The target is a domain of gamma-crystallin D, a structural protein of the eye lens. The binding site lies mostly on beta strands rich in aromatic and sulfur-containing side chains, with neighbouring loops and a short helix completing the surface.

Target sequence: LSSPSLQITFYEDRGFQGRHYECSSDHANLQPYVGRCNSIRVDSGCWMLYEQPNFSGCQYFLRRGDYPDYQQWMGLSDSIRSCRLI

The binder is a nanobody of 126 residues, which starts as: QVQLVESGGGLVQAGGSLRLSCAVSGRTLSDSVAGWFRQAPGKEREFVATIIVGFGFILYADSVKGRFTISRDTAKNMVFLQMNSLKIEDTALYYCAVEWGLPAFHLSNRRSYDYWGQGTQVTVSS

Residues are numbered sequentially along each chain, not by an antibody scheme. None of these binders has been made or tested, and every structure and binding effect is a prediction.

At the start, the nanobody's CDR3 loop runs along a target strand, with P103, F105 and L107 forming backbone-to-backbone hydrogen bonds to the target's R63, F61 and Q59, respectively. From CDR2, I52, F55 and F57 cover a hydrophobic patch made of target C46, M48, F61 and I86. Each step makes one swap in the nanobody and is judged against the baseline, meaning the best design so far.

Step 1 is F55W, in CDR2, where the phenylalanine rests against the target's C46, F61 and I86. Predicted affinity is lower, and the starting design remains the baseline. The variant cannot be placed reliably on the target, so its contacts are unknown. Tryptophan keeps the aromatic character, but its second ring may be too much for the space among these three residues.

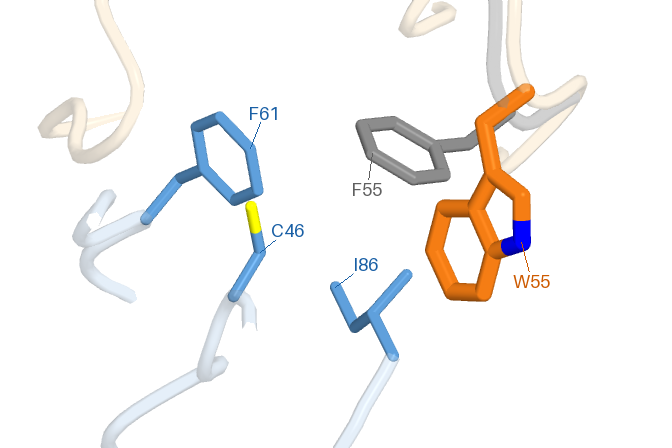
F55W laid onto the starting pose beside target C46, F61 and I86, with the old side chain in gray, the new one in orange and target residues in blue. Throughout, dashed lines are the polar contacts of just the one model drawn; the discussion ignores those that don't recur across predictions.

Step 2 turns to CDR3 with P103N. The proline's backbone forms hydrogen bonds to the backbone of target R63 and to target Y67. The swap is predicted to be tolerated, with no gain, so proline stays. Asparagine keeps both bonds and leans on Y67, while the binder's F105 loses its packing against target F61. Bonds made by the backbone can survive a change of side chain, which probably explains the tolerance.

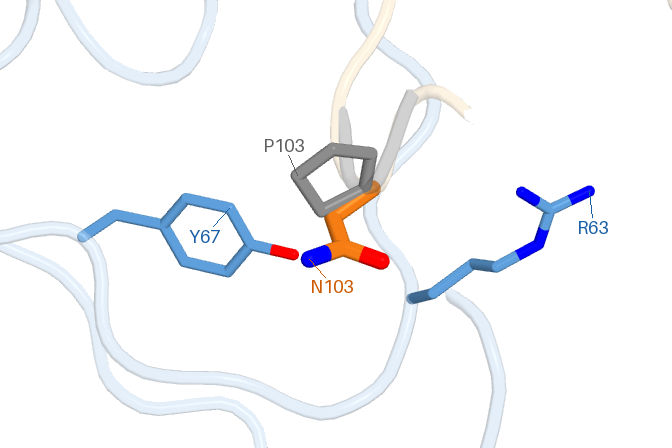
P103N with target residues R63 and Y67.

Next door, step 3 makes L102R, replacing a leucine whose backbone is hydrogen-bonded to target R63. This variant is predicted to bind more tightly and becomes the baseline. Arginine makes the same bond, and the binder's F57 loses contact with target I86, so the contacts do not explain the gain. One possibility is that a side chain with nothing to pack against on the target is better off polar than greasy.

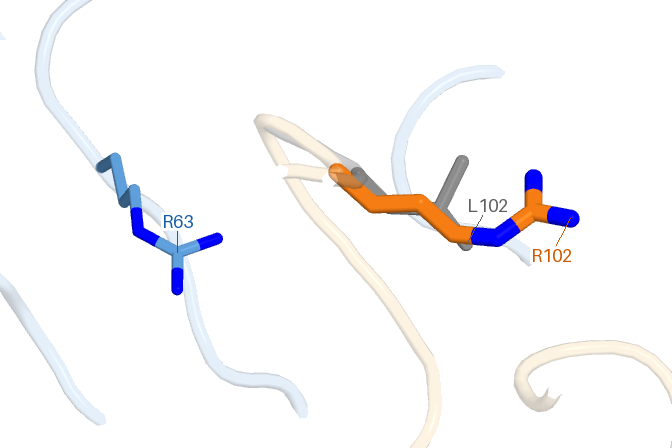
L102R beside the target's R63.

In step 4, I52W puts a broad double ring in place of the CDR2 isoleucine that sits against target F61. Predicted affinity falls steeply, and the baseline keeps I52. No trustworthy model of the bound variant emerges. Since I52 shares the surface of F61 with the binder's F55 and F105, crowding is a reasonable guess.

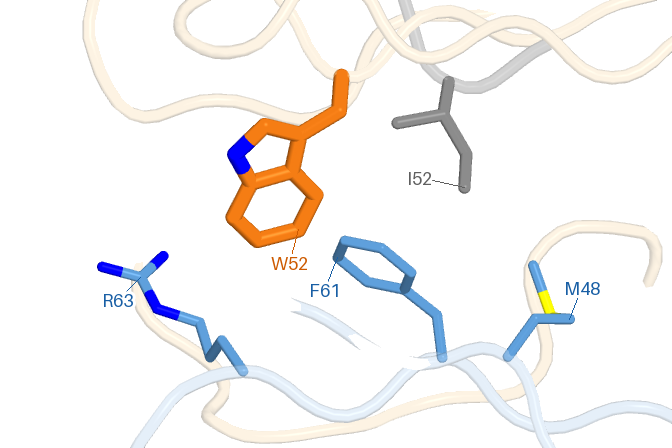
I52W among target residues M48, F61 and R63.

Step 5, L59I, alters the CDR2 leucine that lies against the target's Q59. Predicted affinity is essentially unchanged, and leucine is retained. Isoleucine touches the same glutamine. The two side chains have equal size and differ in where they branch, a detail to which this contact seems indifferent.

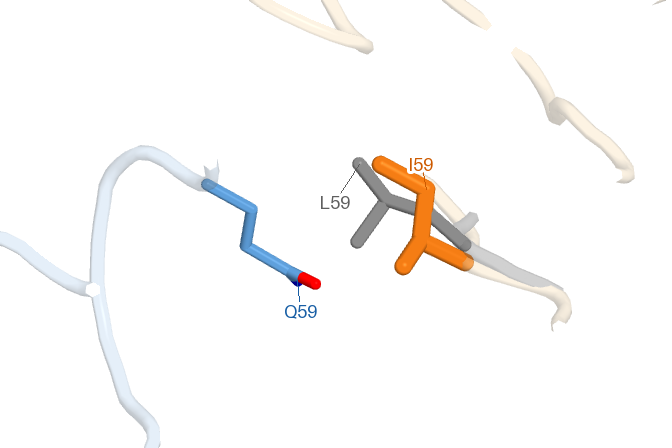
L59I next to target Q59.

Step 6 is H106N, at a CDR3 histidine in contact with target C58 and Y60. The variant is predicted to bind about as well as the baseline and is not carried forward. The smaller asparagine still reaches Y60 but no longer meets C58, which suggests that the cysteine contact contributes little.

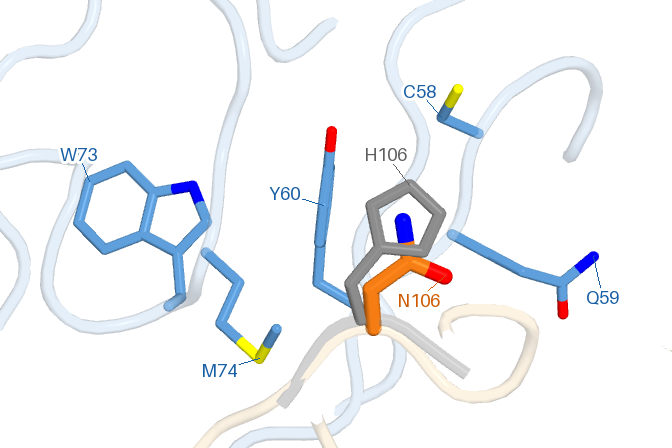
H106N with the target's C58, Q59, Y60, W73 and M74.

Step 7 makes F105V in the middle of the CDR3 stretch that pairs with the target strand. The phenylalanine both packs against target F61 and shares a backbone hydrogen bond with it. Predicted affinity rises sharply, and V105 joins R102 in the baseline.

Valine preserves both interactions with F61, and two contacts appear elsewhere: the binder's V33, in CDR1, meets target F61, and the binder's E99 forms a salt bridge with target R63. The large ring may have been holding these parts of the nanobody away from the target. Valine also branches close to the backbone, which favors the extended shape needed for strand pairing. A swap can thus change contacts beyond those of the residue itself.

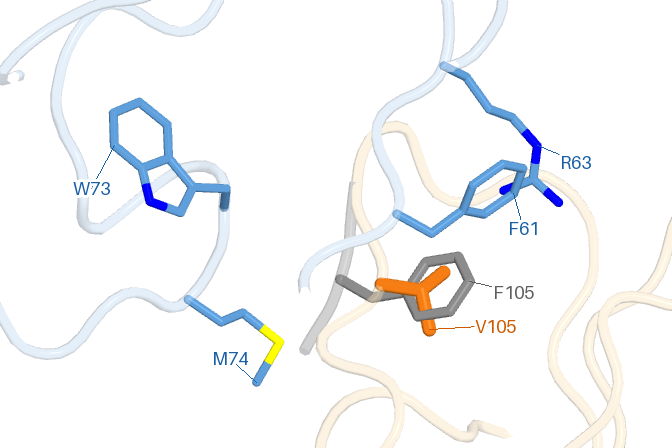
F105V with target F61, R63, W73 and M74.

Back in CDR2, step 8 is F57H. In the current baseline this phenylalanine packs only against target M48. The swap is predicted to be advantageous, so the baseline now carries F57H/L102R/F105V. Histidine stays on M48 and adds a hydrogen bond to target Q59, against which the binder's L107 now also packs. A flat ring with polar nitrogens likely suits this border between a hydrophobic methionine and a polar glutamine, because it has something to offer each.

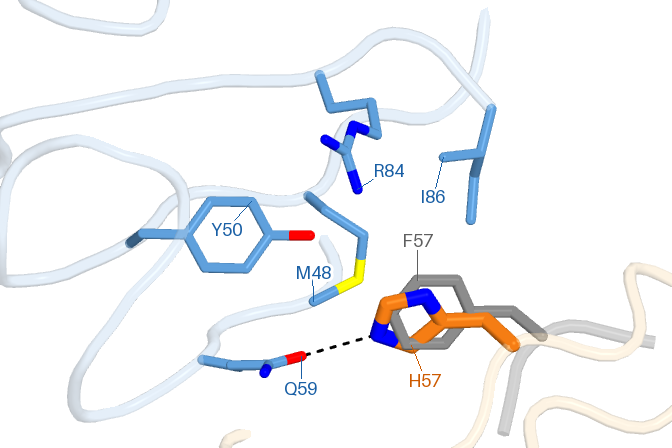
F57H amid target residues M48, Y50, Q59, R84 and I86.

Step 9, R102N, exchanges the CDR3 arginine, whose backbone bonds to target R63, for a short, neutral amide. Predicted affinity holds steady, and arginine stays. The backbone bond persists with asparagine. Positive charge is therefore unlikely to be what made arginine better than leucine, whereas a preference for a polar side chain fits all three residues.

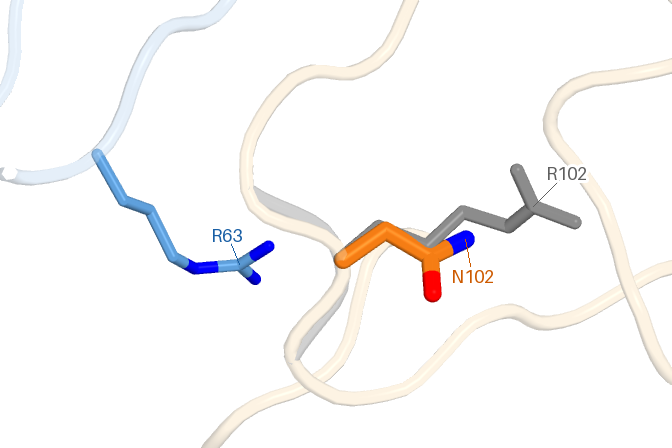
R102N beside target R63.

Step 10 applies I52W to the present baseline, in which isoleucine still touches target F61 but binder positions 57 and 105 hold smaller residues than in step 4. The swap is predicted to be severely damaging and is dropped.

This time the model shows tryptophan spreading over target C46, F61 and I86, the very residues that the binder's F55 covers in the baseline. F55 loses C46 and F61, and a backbone hydrogen bond from the binder's D31 to target R63 disappears. The tryptophan appears to win its contacts by displacing a well-seated neighbour.

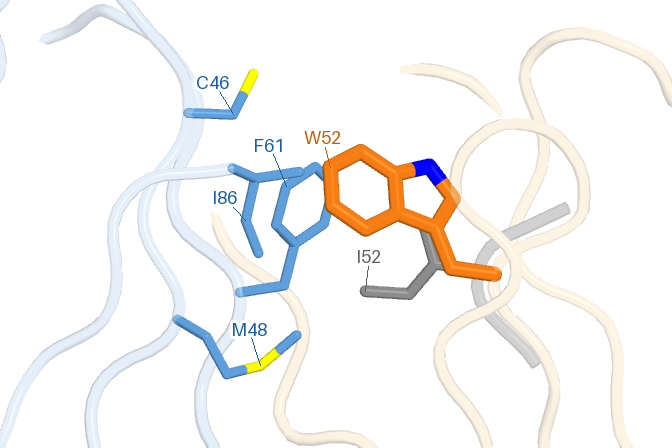
I52W with target C46, M48, F61 and I86.

Step 11 moves to the rim of the interface with S112F, at a CDR3 serine that only grazes target M74. The variant is predicted to bind more weakly, so serine remains. Phenylalanine does settle against M74, but the binder's H106, which by now also rests on that methionine, loses its contact there. The ring may be intruding on space that the loop already uses well.

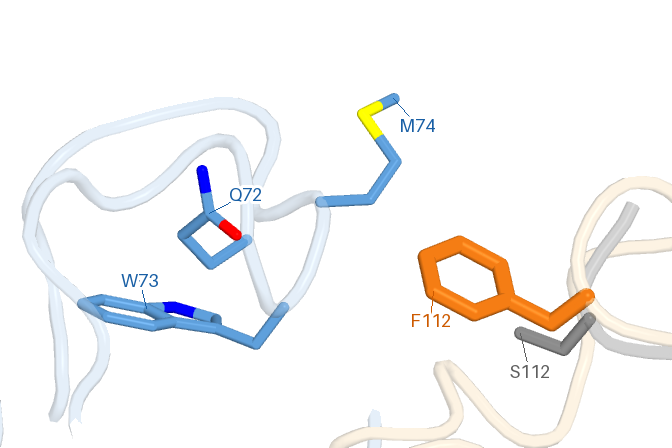
S112F near the target's Q72, W73 and M74.

In step 12, S112Y gives the same serine, just within reach of target M74, an aromatic replacement that retains a hydroxyl group. Predicted affinity is much lower, and the baseline stands. Tyrosine packs against target W73 and M74 and hydrogen-bonds to their backbone, so the contacts alone would suggest a gain. Fitting so large a residue here may carry a cost in loop strain that they do not reveal.

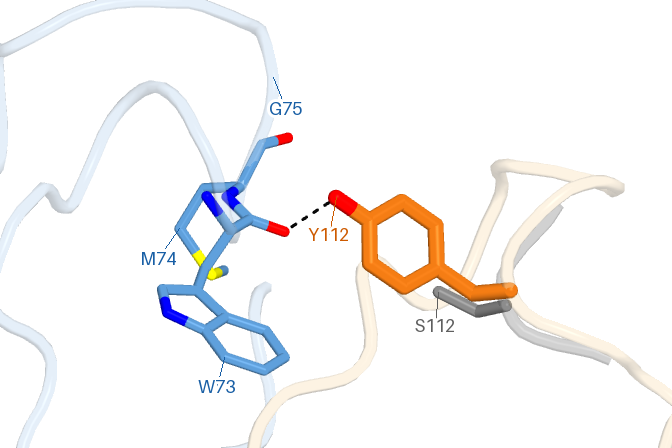
S112Y with target W73, M74 and G75.

Step 13, S112D, places a short acidic side chain where serine skims target M74. Here predicted affinity falls a long way, and serine is again kept. Aspartate makes hardly any contact with M74, and the binder's H106 comes away from it. A charge beside a hydrophobic methionine may lose water without gaining a partner. Taken together, the three swaps suggest that this position needs a small, uncharged residue.

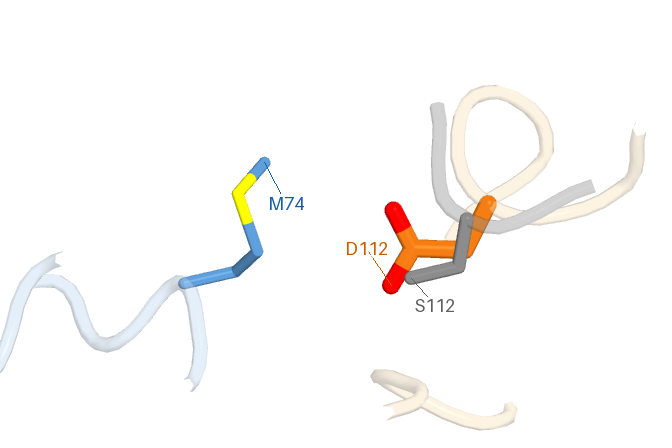
S112D beside target M74.

Step 14 repeats H106N, now that the histidine touches target M74 as well as C58 and Y60. The change is predicted to be tolerated but brings no benefit, so histidine stays. Asparagine holds on to Y60, gives up the other packing and forms a hydrogen bond to the backbone of M74. Y60 is the partner common to both residues in both backgrounds, so it may be the one that matters.

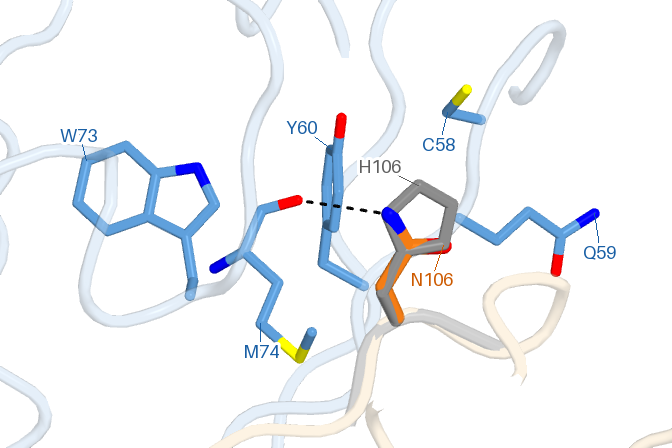
H106N among target C58, Q59, Y60, W73 and M74.

Step 15 is I52L, which shifts the branch point of the CDR2 side chain lying on target F61. There is little change in predicted affinity, and isoleucine is retained. Leucine maintains the F61 contact and also reaches target M48. Set beside the two tryptophan results, this implies that size matters more here than exact shape.

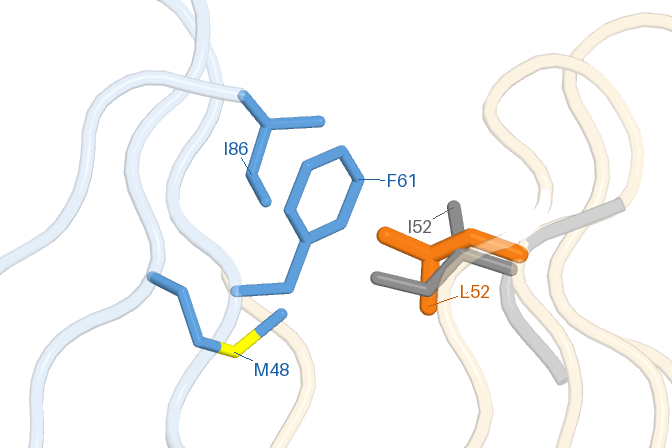
I52L with the target's M48, F61 and I86.

Step 16 makes P103K in CDR3. In this baseline the proline rests against target Y67, in addition to making its backbone bonds to target R63 and Y67. The variant is predicted to bind about as tightly, leaving the baseline as it is. Lysine preserves all of these contacts and adds a hydrogen bond to the backbone of target D66. Such a bond may earn little, since it competes with water and restrains a flexible side chain.

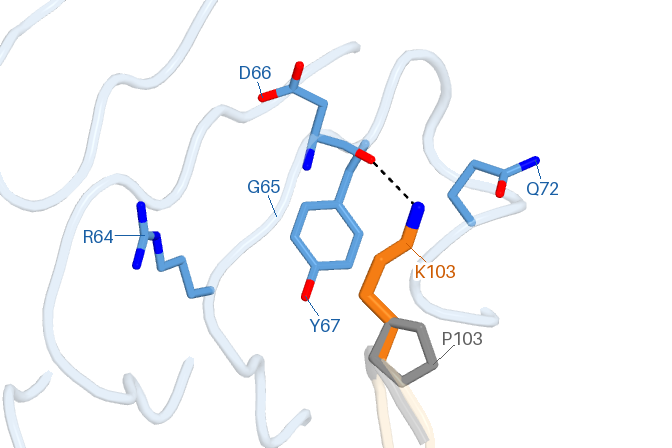
P103K near target R64, G65, D66, Y67 and Q72.

In step 17, R111W replaces a CDR3 arginine that merely brushes target M74. Predicted affinity stays level, and the swap is not adopted. Tryptophan has no more than a glancing contact with M74 either. That it can remove a charge and add a bulky ring to so little effect suggests that this side chain, unlike its neighbour at 112, has room around it.

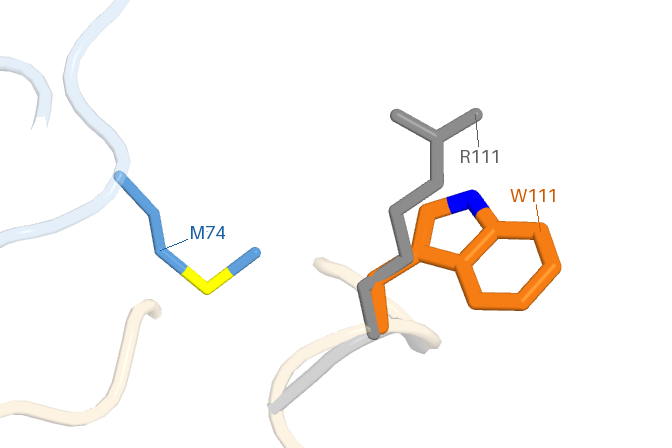
R111W beside the target's M74.

Step 18, P103R, returns to the proline that lies on target Y67 and bonds through its backbone to that residue and to target R63. Arginine is predicted to be tolerated without improving matters, so proline stays. Like lysine, it keeps the existing contacts and hydrogen-bonds to the backbone of target D66. The agreement supports the idea that this extra bond is worth little.

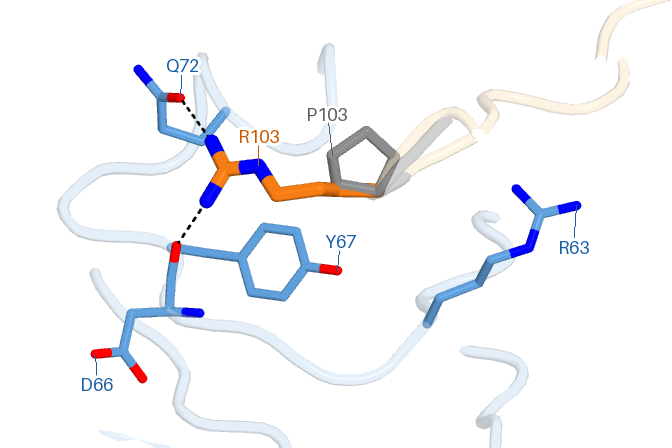
P103R with target R63, D66, Y67 and Q72.

Step 19 is P103W, which puts an aromatic side chain at the same proline, with its backbone bonds to target R63 and Y67 and its packing on Y67. The variant is predicted to bind more weakly and is set aside. Tryptophan makes only faint contact with target F61, R63 and Y67, and both hydrogen bonds are gone. Asparagine, lysine and arginine all preserved those bonds, so the wide, rigid ring probably keeps the backbone from seating.

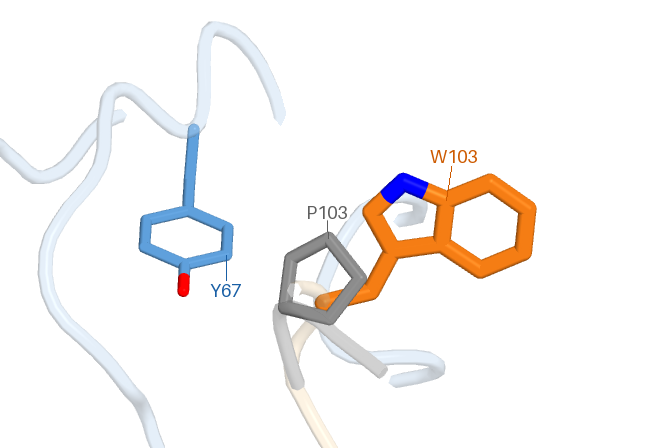
P103W next to target Y67.

The best design overall is the baseline set in step 8, F57H/L102R/F105V. Its predicted affinity is far higher than that of the starting nanobody, and its interface is modelled with confidence.

Final sequence: QVQLVESGGGLVQAGGSLRLSCAVSGRTLSDSVAGWFRQAPGKEREFVATIIVGFGHILYADSVKGRFTISRDTAKNMVFLQMNSLKIEDTALYYCAVEWGRPAVHLSNRRSYDYWGQGTQVTVSS

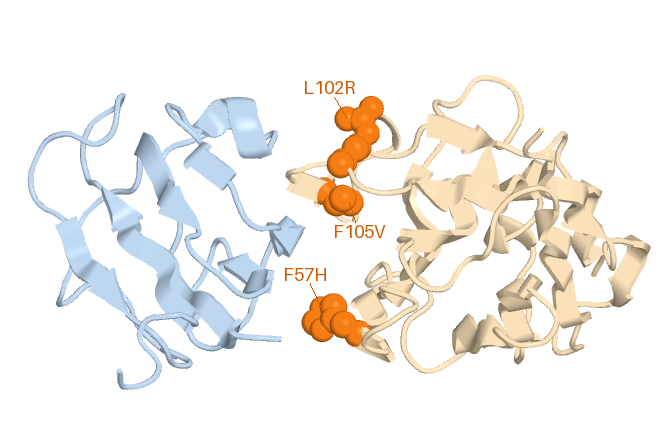
The whole final complex, with the target in pale blue, the binder in pale orange and the side chains of F57H/L102R/F105V as orange spheres.

What the predictions favor against this target is a CDR3 backbone lying close along the target strand, with binder positions 103, 105 and 107 hydrogen-bonded to target R63, F61 and Q59. A compact valine at 105 does much better than phenylalanine, and it comes with binder V33 reaching target F61 and binder E99 pairing with target R63. The binder's A104 sits against target L62, Y67 and W73, and its L107 against target M48 and Q59, though neither position is varied here. Nearby, the binder does best with a polar residue at 102, accepts proline, asparagine, lysine or arginine at 103, and takes either histidine or asparagine at 106.

In CDR2, the predictions favor covering the patch around target F61 without crowding it. That means isoleucine or leucine at binder positions 52 and 59, phenylalanine at 55, and histidine at 57, where one ring can both touch target M48 and bond to target Q59. The swaps to avoid in the binder are tryptophan at 52, 55 or 103, and an aromatic residue or aspartate in place of the small serine at 112.